# Residue replacements in a nanobody against a GAF domain-containing protein

The target is a GAF domain-containing protein from Bacillaceae.

Target sequence: MTISTDLASIHILSSVYQSNNISEICLKTVKTLCEKVDYINWAGIYLHENEETRLHASAGDGENMQSQLAFPIKNRNEEIGVLVVKSRQWIVFDVTDVSTLETVAFELGELCT

Starting nanobody, numbered sequentially rather than by an antibody scheme: QVQLVESGGGLVQAGGSLRLSCAASRSSARLVEVGWYRQAPGKQRELVADITPDELIAYADSVKGRFTIARDNAKNTAYLQMNSLKPEDTAVYYCNALVYSGSFKFLWGQGTQVTVSS

The predicted pose of the binder on its target:
């Protein structure tokens, strides 16, 4: 069943409050976005640690992507990672999607204290 | 300011090969995820190939088996090897990369023309 990005974010943020394991939360976040939002076909979280950036969690299939957005993950004003979402559709992300995904990325950054 | 610089485009006969390169203008700006896109006249831009730092790779169906994306992290550079070129590969090719330089940004290069004559 597909739902709006707003409703998917509620499912994600509920998990955030139930867990203190950042890796588990990152994986749940990308899986929930791809499973619940039909135009999000790939989602990934890159984290920057020890002067190296790695793909920490991802879900979906990366072929034939047409559009993408990146949402900085910050802790104490430092960009420690980035949430990336991709779609096979052109011009599919609206202002509500942007605002919602910014909130998800913000909450992820708060957990990395 | 960090910019992406493409090189390696040009004119080639059908069946020929070209190698495109994409590098950041500053060595302190690290390429994270790199994609190649192309846009032919009158068409929408399309993804050709994409590579993550962990070497997860995706290709457009139209180029599978002919094009190879690669990266050289020591040189902070990504490459697109284009073999068995066809006239329909004629387009401007753009590098798009997620770049880290204290912050994460997606950046686009200015593009490089590839023309395949029949």
């Amino acid at each position: 069943m597909t739902i709006s990005t707003d409703l998917a974010s509620i499912h994600i943020l509920s998990s955030v409050y139930q867990s203190n394991n950042i890796s588990e939360i990152c994986l749940k976040t990308v899986k929930t976005l791809c499973e619940k939002v039909d135009y999000i076909n790939w989602a990934g979280i890159y984290l920057h640690e020890n002067e190296e950036t790695r793909l920490h969690a991802s879900a979906g299939d990366g072929e034939n992507m047409q559009s993408q957005l990146a949402f900085p993950i910050k802790n104490r004003n430092e960009e420690i990672g980035v949430l990336v979402v991709k779609s096979r559709q052109w011009i599919v992300f609206d202002v509500t999607d942007v605002s919602t995904l910014e909130t998800v990325a913000f909450e992820l950054g708060e957990l990395c204290t | 300011q960090v910019q992406l610089v493409e090189s390696g485009g040009g004119l080639v006969q059908a069946g020929g090969s070209l190698r495109l390169s994409c590098a950041a203008s500053r060595s302190s700006a690290r390429l994270v995820e790199v994609g190649w896109y192309r846009q032919a006249p009158g068409k929408q831009r399309e993804l050709v190939a994409d590579i993550t730092p962990d070497e997860l790779i995706a290709y457009a169906d139209s180029v599978k088996g002919r094009f190879t994306i690669a990266r050289d992290n020591a040189k902070n550079t990504a490459y697109l090897q284009m073999n068995s070129l066809k006239p329909e590969d004629t387009a401007v090719y753009y590098c798009n990369a997620l770049v880290y330089s204290g912050s994460f940004k997606f950046l686009w290069g200015q593009g490089t023309q590839v023309t395949v004559s029949s």

All structures and outcomes here come from computed predictions, not from measurements.

## Aspartate 50 to leucine, alanine 58 to proline, leucine 98 to proline

This mutant of CDR2 and CDR3 ranks far lower than the starting design, which remains the current lead. Originally, Asp50 forms a salt bridge with target Lys86, while Ala58 and Leu98 rest against target Glu63 and Tyr46. The mutant cannot be placed reliably on the target. Prolines may distort its backbone, but no single replacement can be blamed.

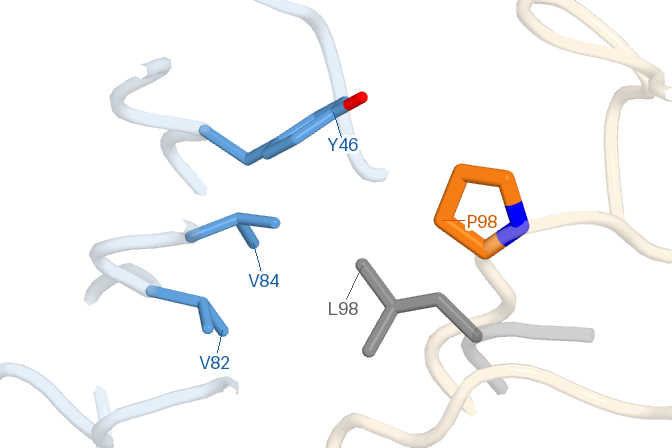
Leucine 98 to proline near target Tyr46, Val82 and Val84, with the old side chain gray, the new one orange and target residues blue. Only one of the repeated predictions is pictured each time, with dashes for its possible hydrogen bonds; only those that persist from model to model count as bonds in the text.

## Aspartate 54 to asparagine

This CDR2 replacement brings a predicted gain and is carried forward. Asn54 keeps the hydrogen bond to the backbone of target Leu55 and also packs against that residue. Binder Thr52 and Glu33 gain packing against target Leu55 and Tyr46, respectively. A neutral amide is plausibly easier to bury beside leucine than a charged carboxylate.

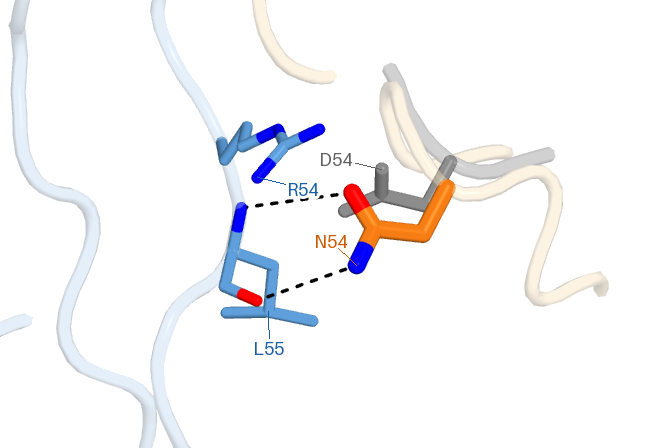
Aspartate 54 to asparagine, beside target Arg54 and Leu55.

## Tyrosine 100 to leucine

The mutant is predicted to bind far more weakly than the current lead. In CDR3, Tyr100 lies against target His48, whereas leucine only grazes His48 and Thr53. Binder Phe104 also loses contact with that histidine, suggesting that the tyrosine ring helps organize this patch.

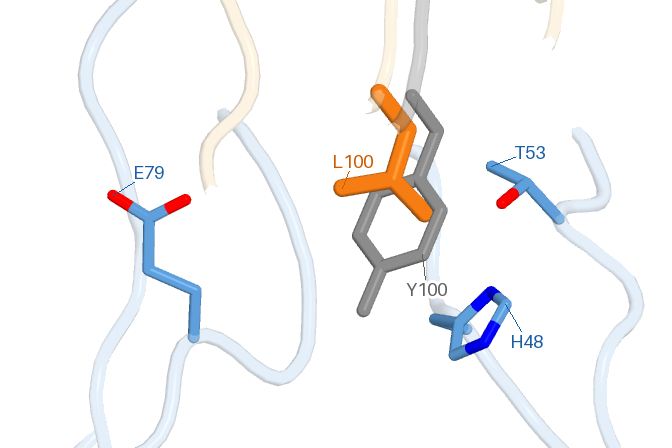
Tyrosine 100 to leucine, near target His48, Thr53 and Glu79.

## Valine 32 to isoleucine, tyrosine 100 to leucine, phenylalanine 104 to tyrosine

Together these make a poorer predicted binder. Ile32 in CDR1 preserves valine's contacts with target Tyr46 and Thr53. In CDR3, Tyr104 hydrogen-bonds to target Thr53 but gives up packing against His48 and Glu79. Leu100 again scarcely reaches the target and, given its effect alone, is the likeliest liability.

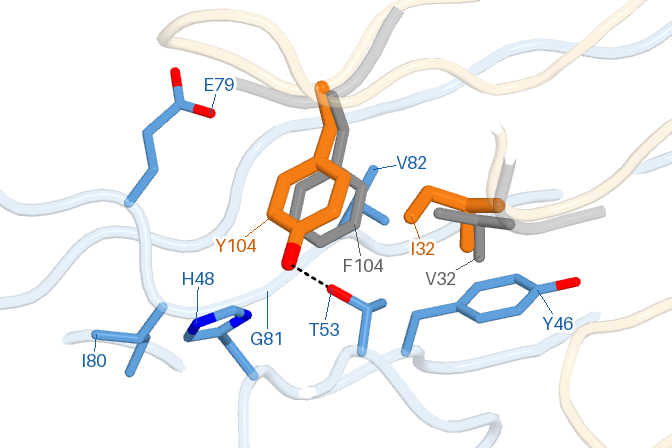
Phenylalanine 104 to tyrosine and valine 32 to isoleucine, near target Tyr46, His48 and Thr53.

## Valine 32 to isoleucine, glutamate 55 to aspartate, phenylalanine 104 to tyrosine

This combination ranks lower than the current lead. Ile32 packs as valine does, neither acid at CDR2 position 55 holds a lasting contact, and Tyr104 trades packing against target His48 for hydrogen bonds to His48 and Thr53. The contacts do not clearly explain the loss.

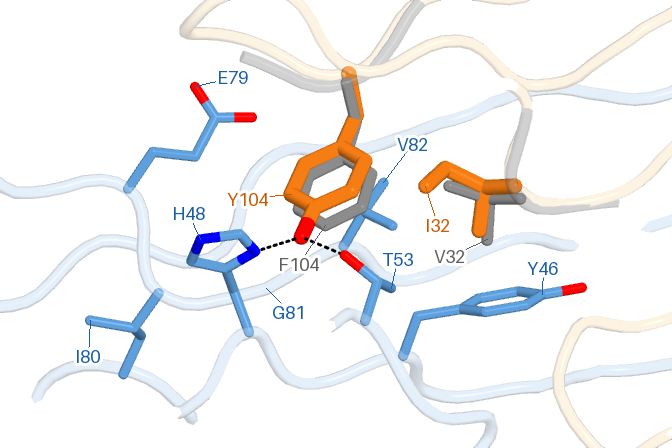
Phenylalanine 104 to tyrosine and valine 32 to isoleucine, with target Tyr46, His48, Thr53 and Glu79.

## Threonine 52 to leucine, asparagine 96 to serine, serine 103 to asparagine

The result is a predicted loss. In CDR2, Thr52 packs against target Leu55, but Leu52 only brushes target Trp42, Tyr46 and Leu55. Binder Asp50 loses its salt bridge and Asn54 its hydrogen bond. In CDR3, Ser96 still hydrogen-bonds to target Gln68 and position 103 remains peripheral, so the disturbance seems centered on CDR2.

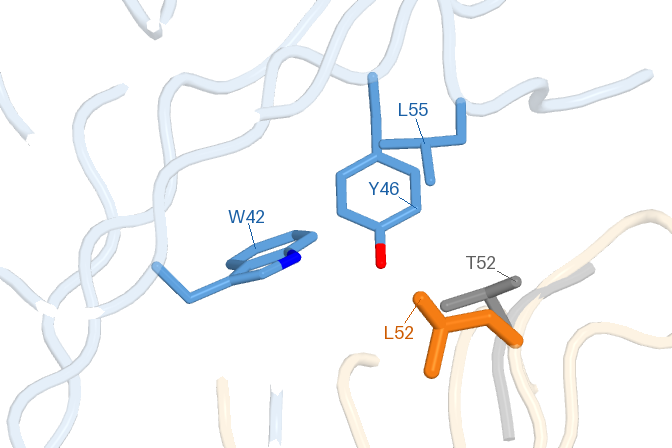
Threonine 52 to leucine, among target Trp42, Tyr46 and Leu55.

## Serine 103 to threonine

Predicted binding is essentially unchanged, and the current lead stands. Threonine's extra methyl group accompanies closer packing against target Glu79, which serine hardly reaches. Its CDR3 neighbor Phe104 loses packing against the same residue, so the effects may cancel.

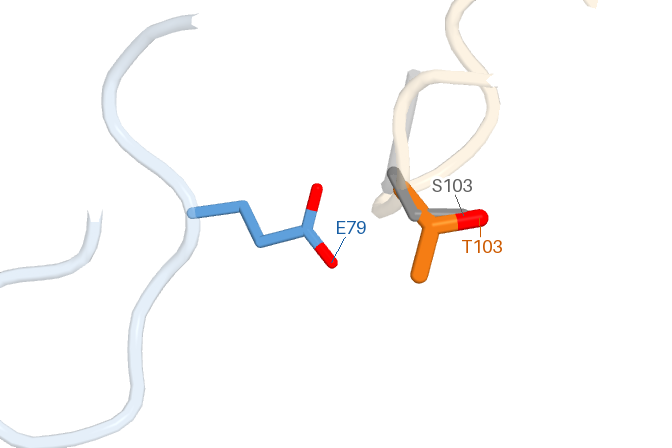
Serine 103 to threonine, beside target Glu79.

## Proline 53 to alanine, glutamate 55 to serine, alanine 58 to threonine

This CDR2 mutant is expected to be a weaker binder. Ala53 retains proline's contact with target Tyr46, position 55 stays unengaged, and Thr58 reaches target Glu63 as well as Gly62. The contacts leave the loss unexplained, although removing proline could loosen the loop.

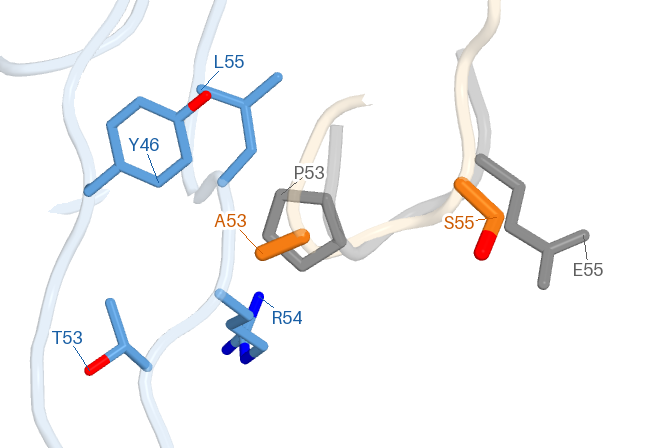
Proline 53 to alanine and glutamate 55 to serine, near target Tyr46, Thr53, Arg54 and Leu55.

## Threonine 52 to leucine, alanine 58 to asparagine, asparagine 96 to leucine

The mutant is predicted to bind more tightly and becomes the current lead, adding all three replacements to Asn54. Position 52 shifts its packing from target Leu55 to Trp42, whose broad ring suits a nonpolar partner. Asn58 spans target Gly62 and Glu63, where alanine meets only Gly62. Leu96 packs against target Gln68 instead of hydrogen-bonding to it.

The new packing apparently outweighs the lost contacts, including binder Asp50's salt bridge to target Lys86. No replacement earns the credit alone, and Leu52 also appears in an earlier, lower-ranking mutant.

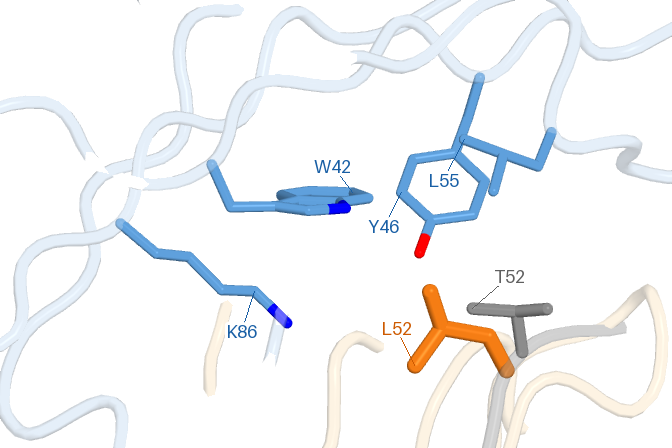
Threonine 52 to leucine, with target Trp42, Tyr46, Leu55 and Lys86.

## Proline 53 to serine, glycine 102 to arginine, phenylalanine 104 to tyrosine

This mutant ranks about level with the new lead and is set aside. Position 53 exchanges target Tyr46 for Leu55, and Tyr104 gains a hydrogen bond to target Thr53 while leaving His48. Despite its positive charge, Arg102 in CDR3 merely skims target Glu79, as glycine does.

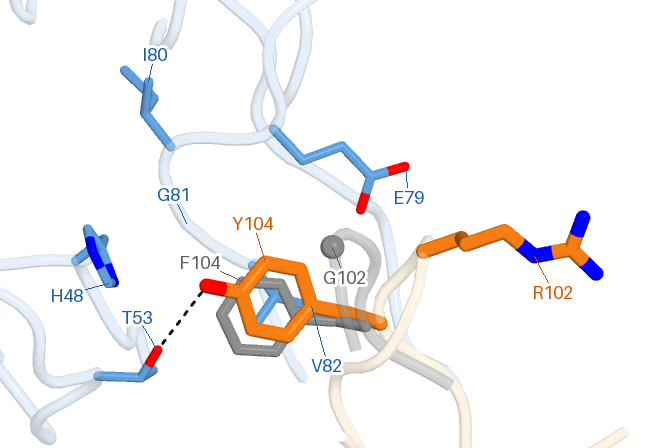
Phenylalanine 104 to tyrosine and glycine 102 to arginine, near target His48, Thr53 and Glu79.

## Leucine 52 to tyrosine, asparagine 54 to isoleucine, phenylalanine 104 to isoleucine

A predicted loss follows. Tyr52 stays against target Trp42 and adds a hydrogen bond to Lys86, but Ile54, lacking an amide, loses its hold on target Leu55. Ile104 keeps target Glu79 and Val82 while surrendering His48, Thr53 and Gly81. A branched side chain probably covers this patch less well than a ring, though its effect is not isolated.

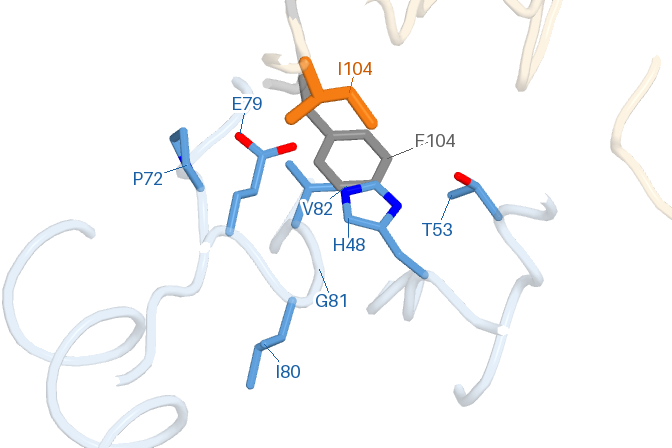
Phenylalanine 104 to isoleucine, near target His48, Thr53, Glu79, Gly81 and Val82.

## Phenylalanine 104 to tyrosine

Alone, this replacement leaves the ranking about the same and is not adopted. The ring keeps most of its packing, while the hydroxyl allows hydrogen bonds to target His48 and Thr53. These may only repay the cost of burying a polar group and losing binder Asn54's hydrogen bond.

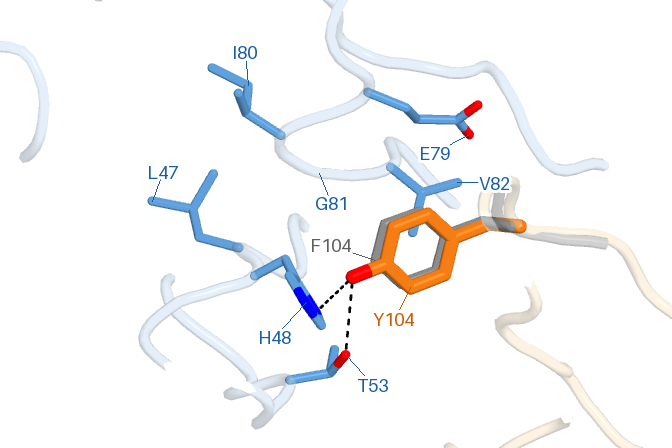
Phenylalanine 104 to tyrosine, among target His48, Thr53, Glu79 and Val82.

## Serine 103 to threonine in the current lead

There is again no appreciable predicted change, so serine stays. Thr103 settles against target Glu79, this time at no cost to binder Phe104, which suggests that the added contact is worth little.

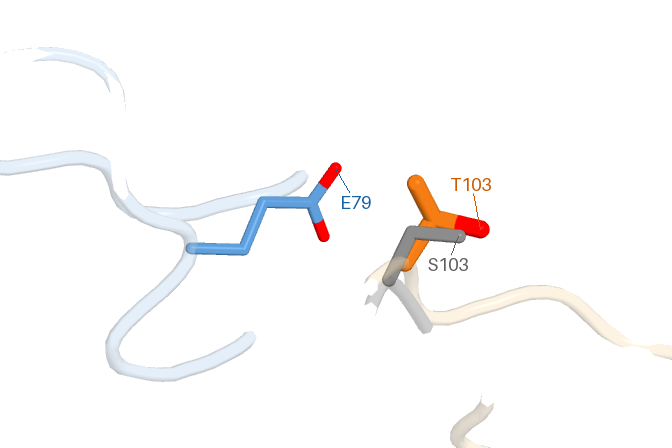
Serine 103 to threonine, next to target Glu79.

## Leucine 96 to phenylalanine, tyrosine 100 to threonine, phenylalanine 104 to methionine

This CDR3 mutant is a much poorer predicted binder. Met104 preserves most of phenylalanine's contacts, but Phe96 has only glancing contact with target Gln68, and the short Thr100 no longer reaches target His48. Removing Tyr100 is the likeliest cause, in keeping with the leucine mutants at that position.

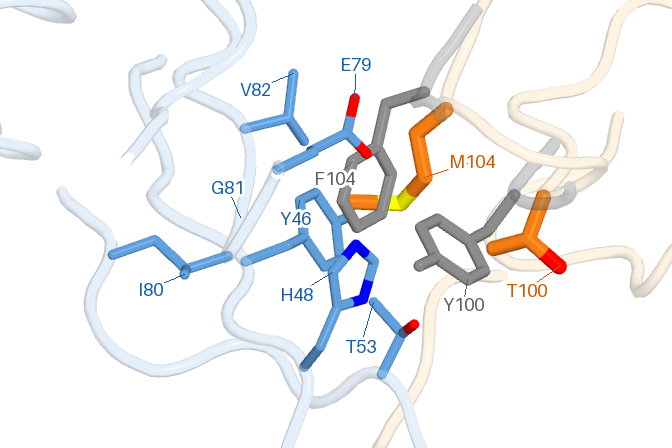
Phenylalanine 104 to methionine and tyrosine 100 to threonine, near target His48, Thr53 and Val82.

## Valine 32 to isoleucine

The mutant is expected to bind about as well as the current lead, which is retained. Both side chains lie against target Tyr46 and Thr53, so the extra carbon finds no new partner. Binder Asn54's hydrogen bond disappears without evident penalty.

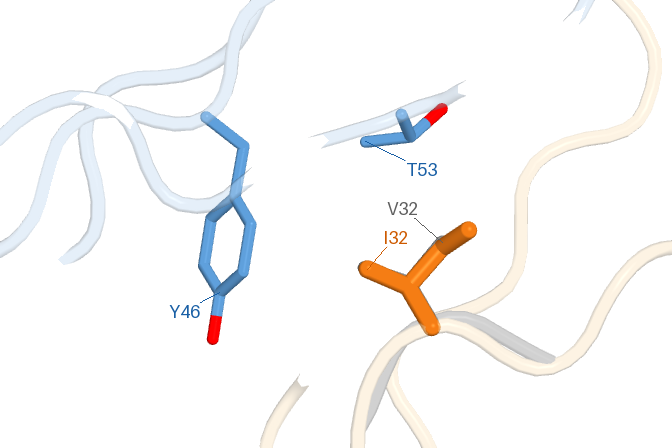
Valine 32 to isoleucine, beside target Tyr46 and Thr53.

## Leucine 96 to phenylalanine

The ranking holds steady, and leucine is kept. Phe96 packs against target Gln68 as leucine does. Framework residues Tyr37 and Arg45 gain hydrogen bonds to the target backbone at Met65 and Gln66, showing that added contacts need not bring a predicted gain.

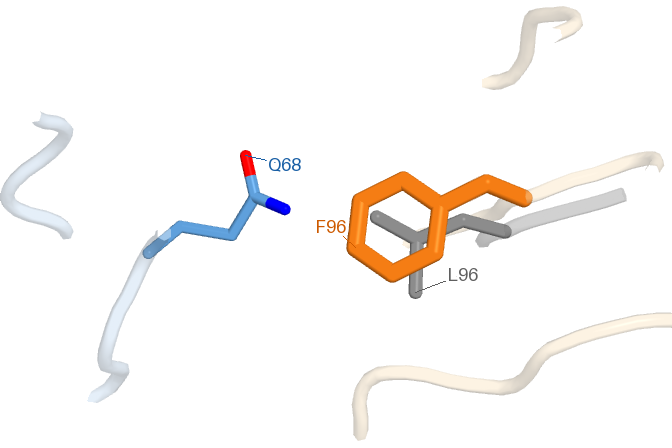
Leucine 96 to phenylalanine, beside target Gln68.

## The final design and what the target favors

The best design ranks far higher than the start. It carries threonine 52 to leucine, aspartate 54 to asparagine, alanine 58 to asparagine and asparagine 96 to leucine.

Final sequence: QVQLVESGGGLVQAGGSLRLSCAASRSSARLVEVGWYRQAPGKQRELVADILPNELINYADSVKGRFTIARDNAKNTAYLQMNSLKPEDTAVYYCLALVYSGSFKFLWGQGTQVTVSS

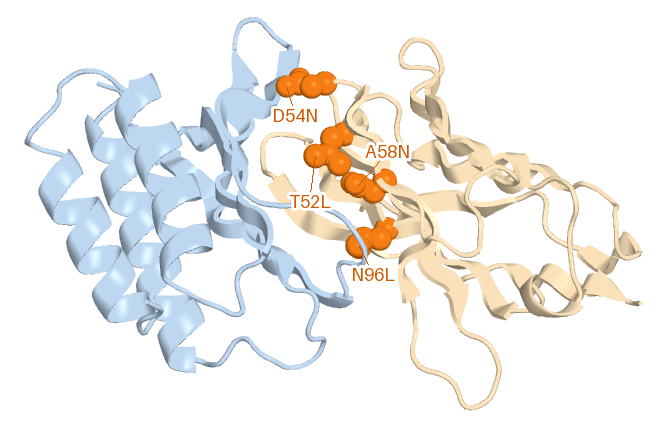
The final complex, with the target pale blue, the binder pale orange and side chains that differ from the start as orange spheres.

The predictions favor aromatic CDR3 residues against the target's strands: Tyr100 on target His48, and phenylalanine or tyrosine at 104 across target Thr53, Glu79, Gly81 and Val82. Binder position 32 accepts valine or isoleucine, and 96 leucine or phenylalanine. Binder Glu33 pairs with target Lys86, and Phe106 covers target Gln68, Ala70 and Val84, although neither is tested by replacement.

In CDR2, the predictions prefer neutral asparagine to aspartate at 54, even though its hydrogen bond is sometimes dispensable. They favor Leu52 and Asn58 as a set with Leu96. They offer no reward for enlarging Ser103 to threonine, and they most strongly disfavor exchanging Tyr100 for leucine, or combining Leu50 with prolines at 58 and 98.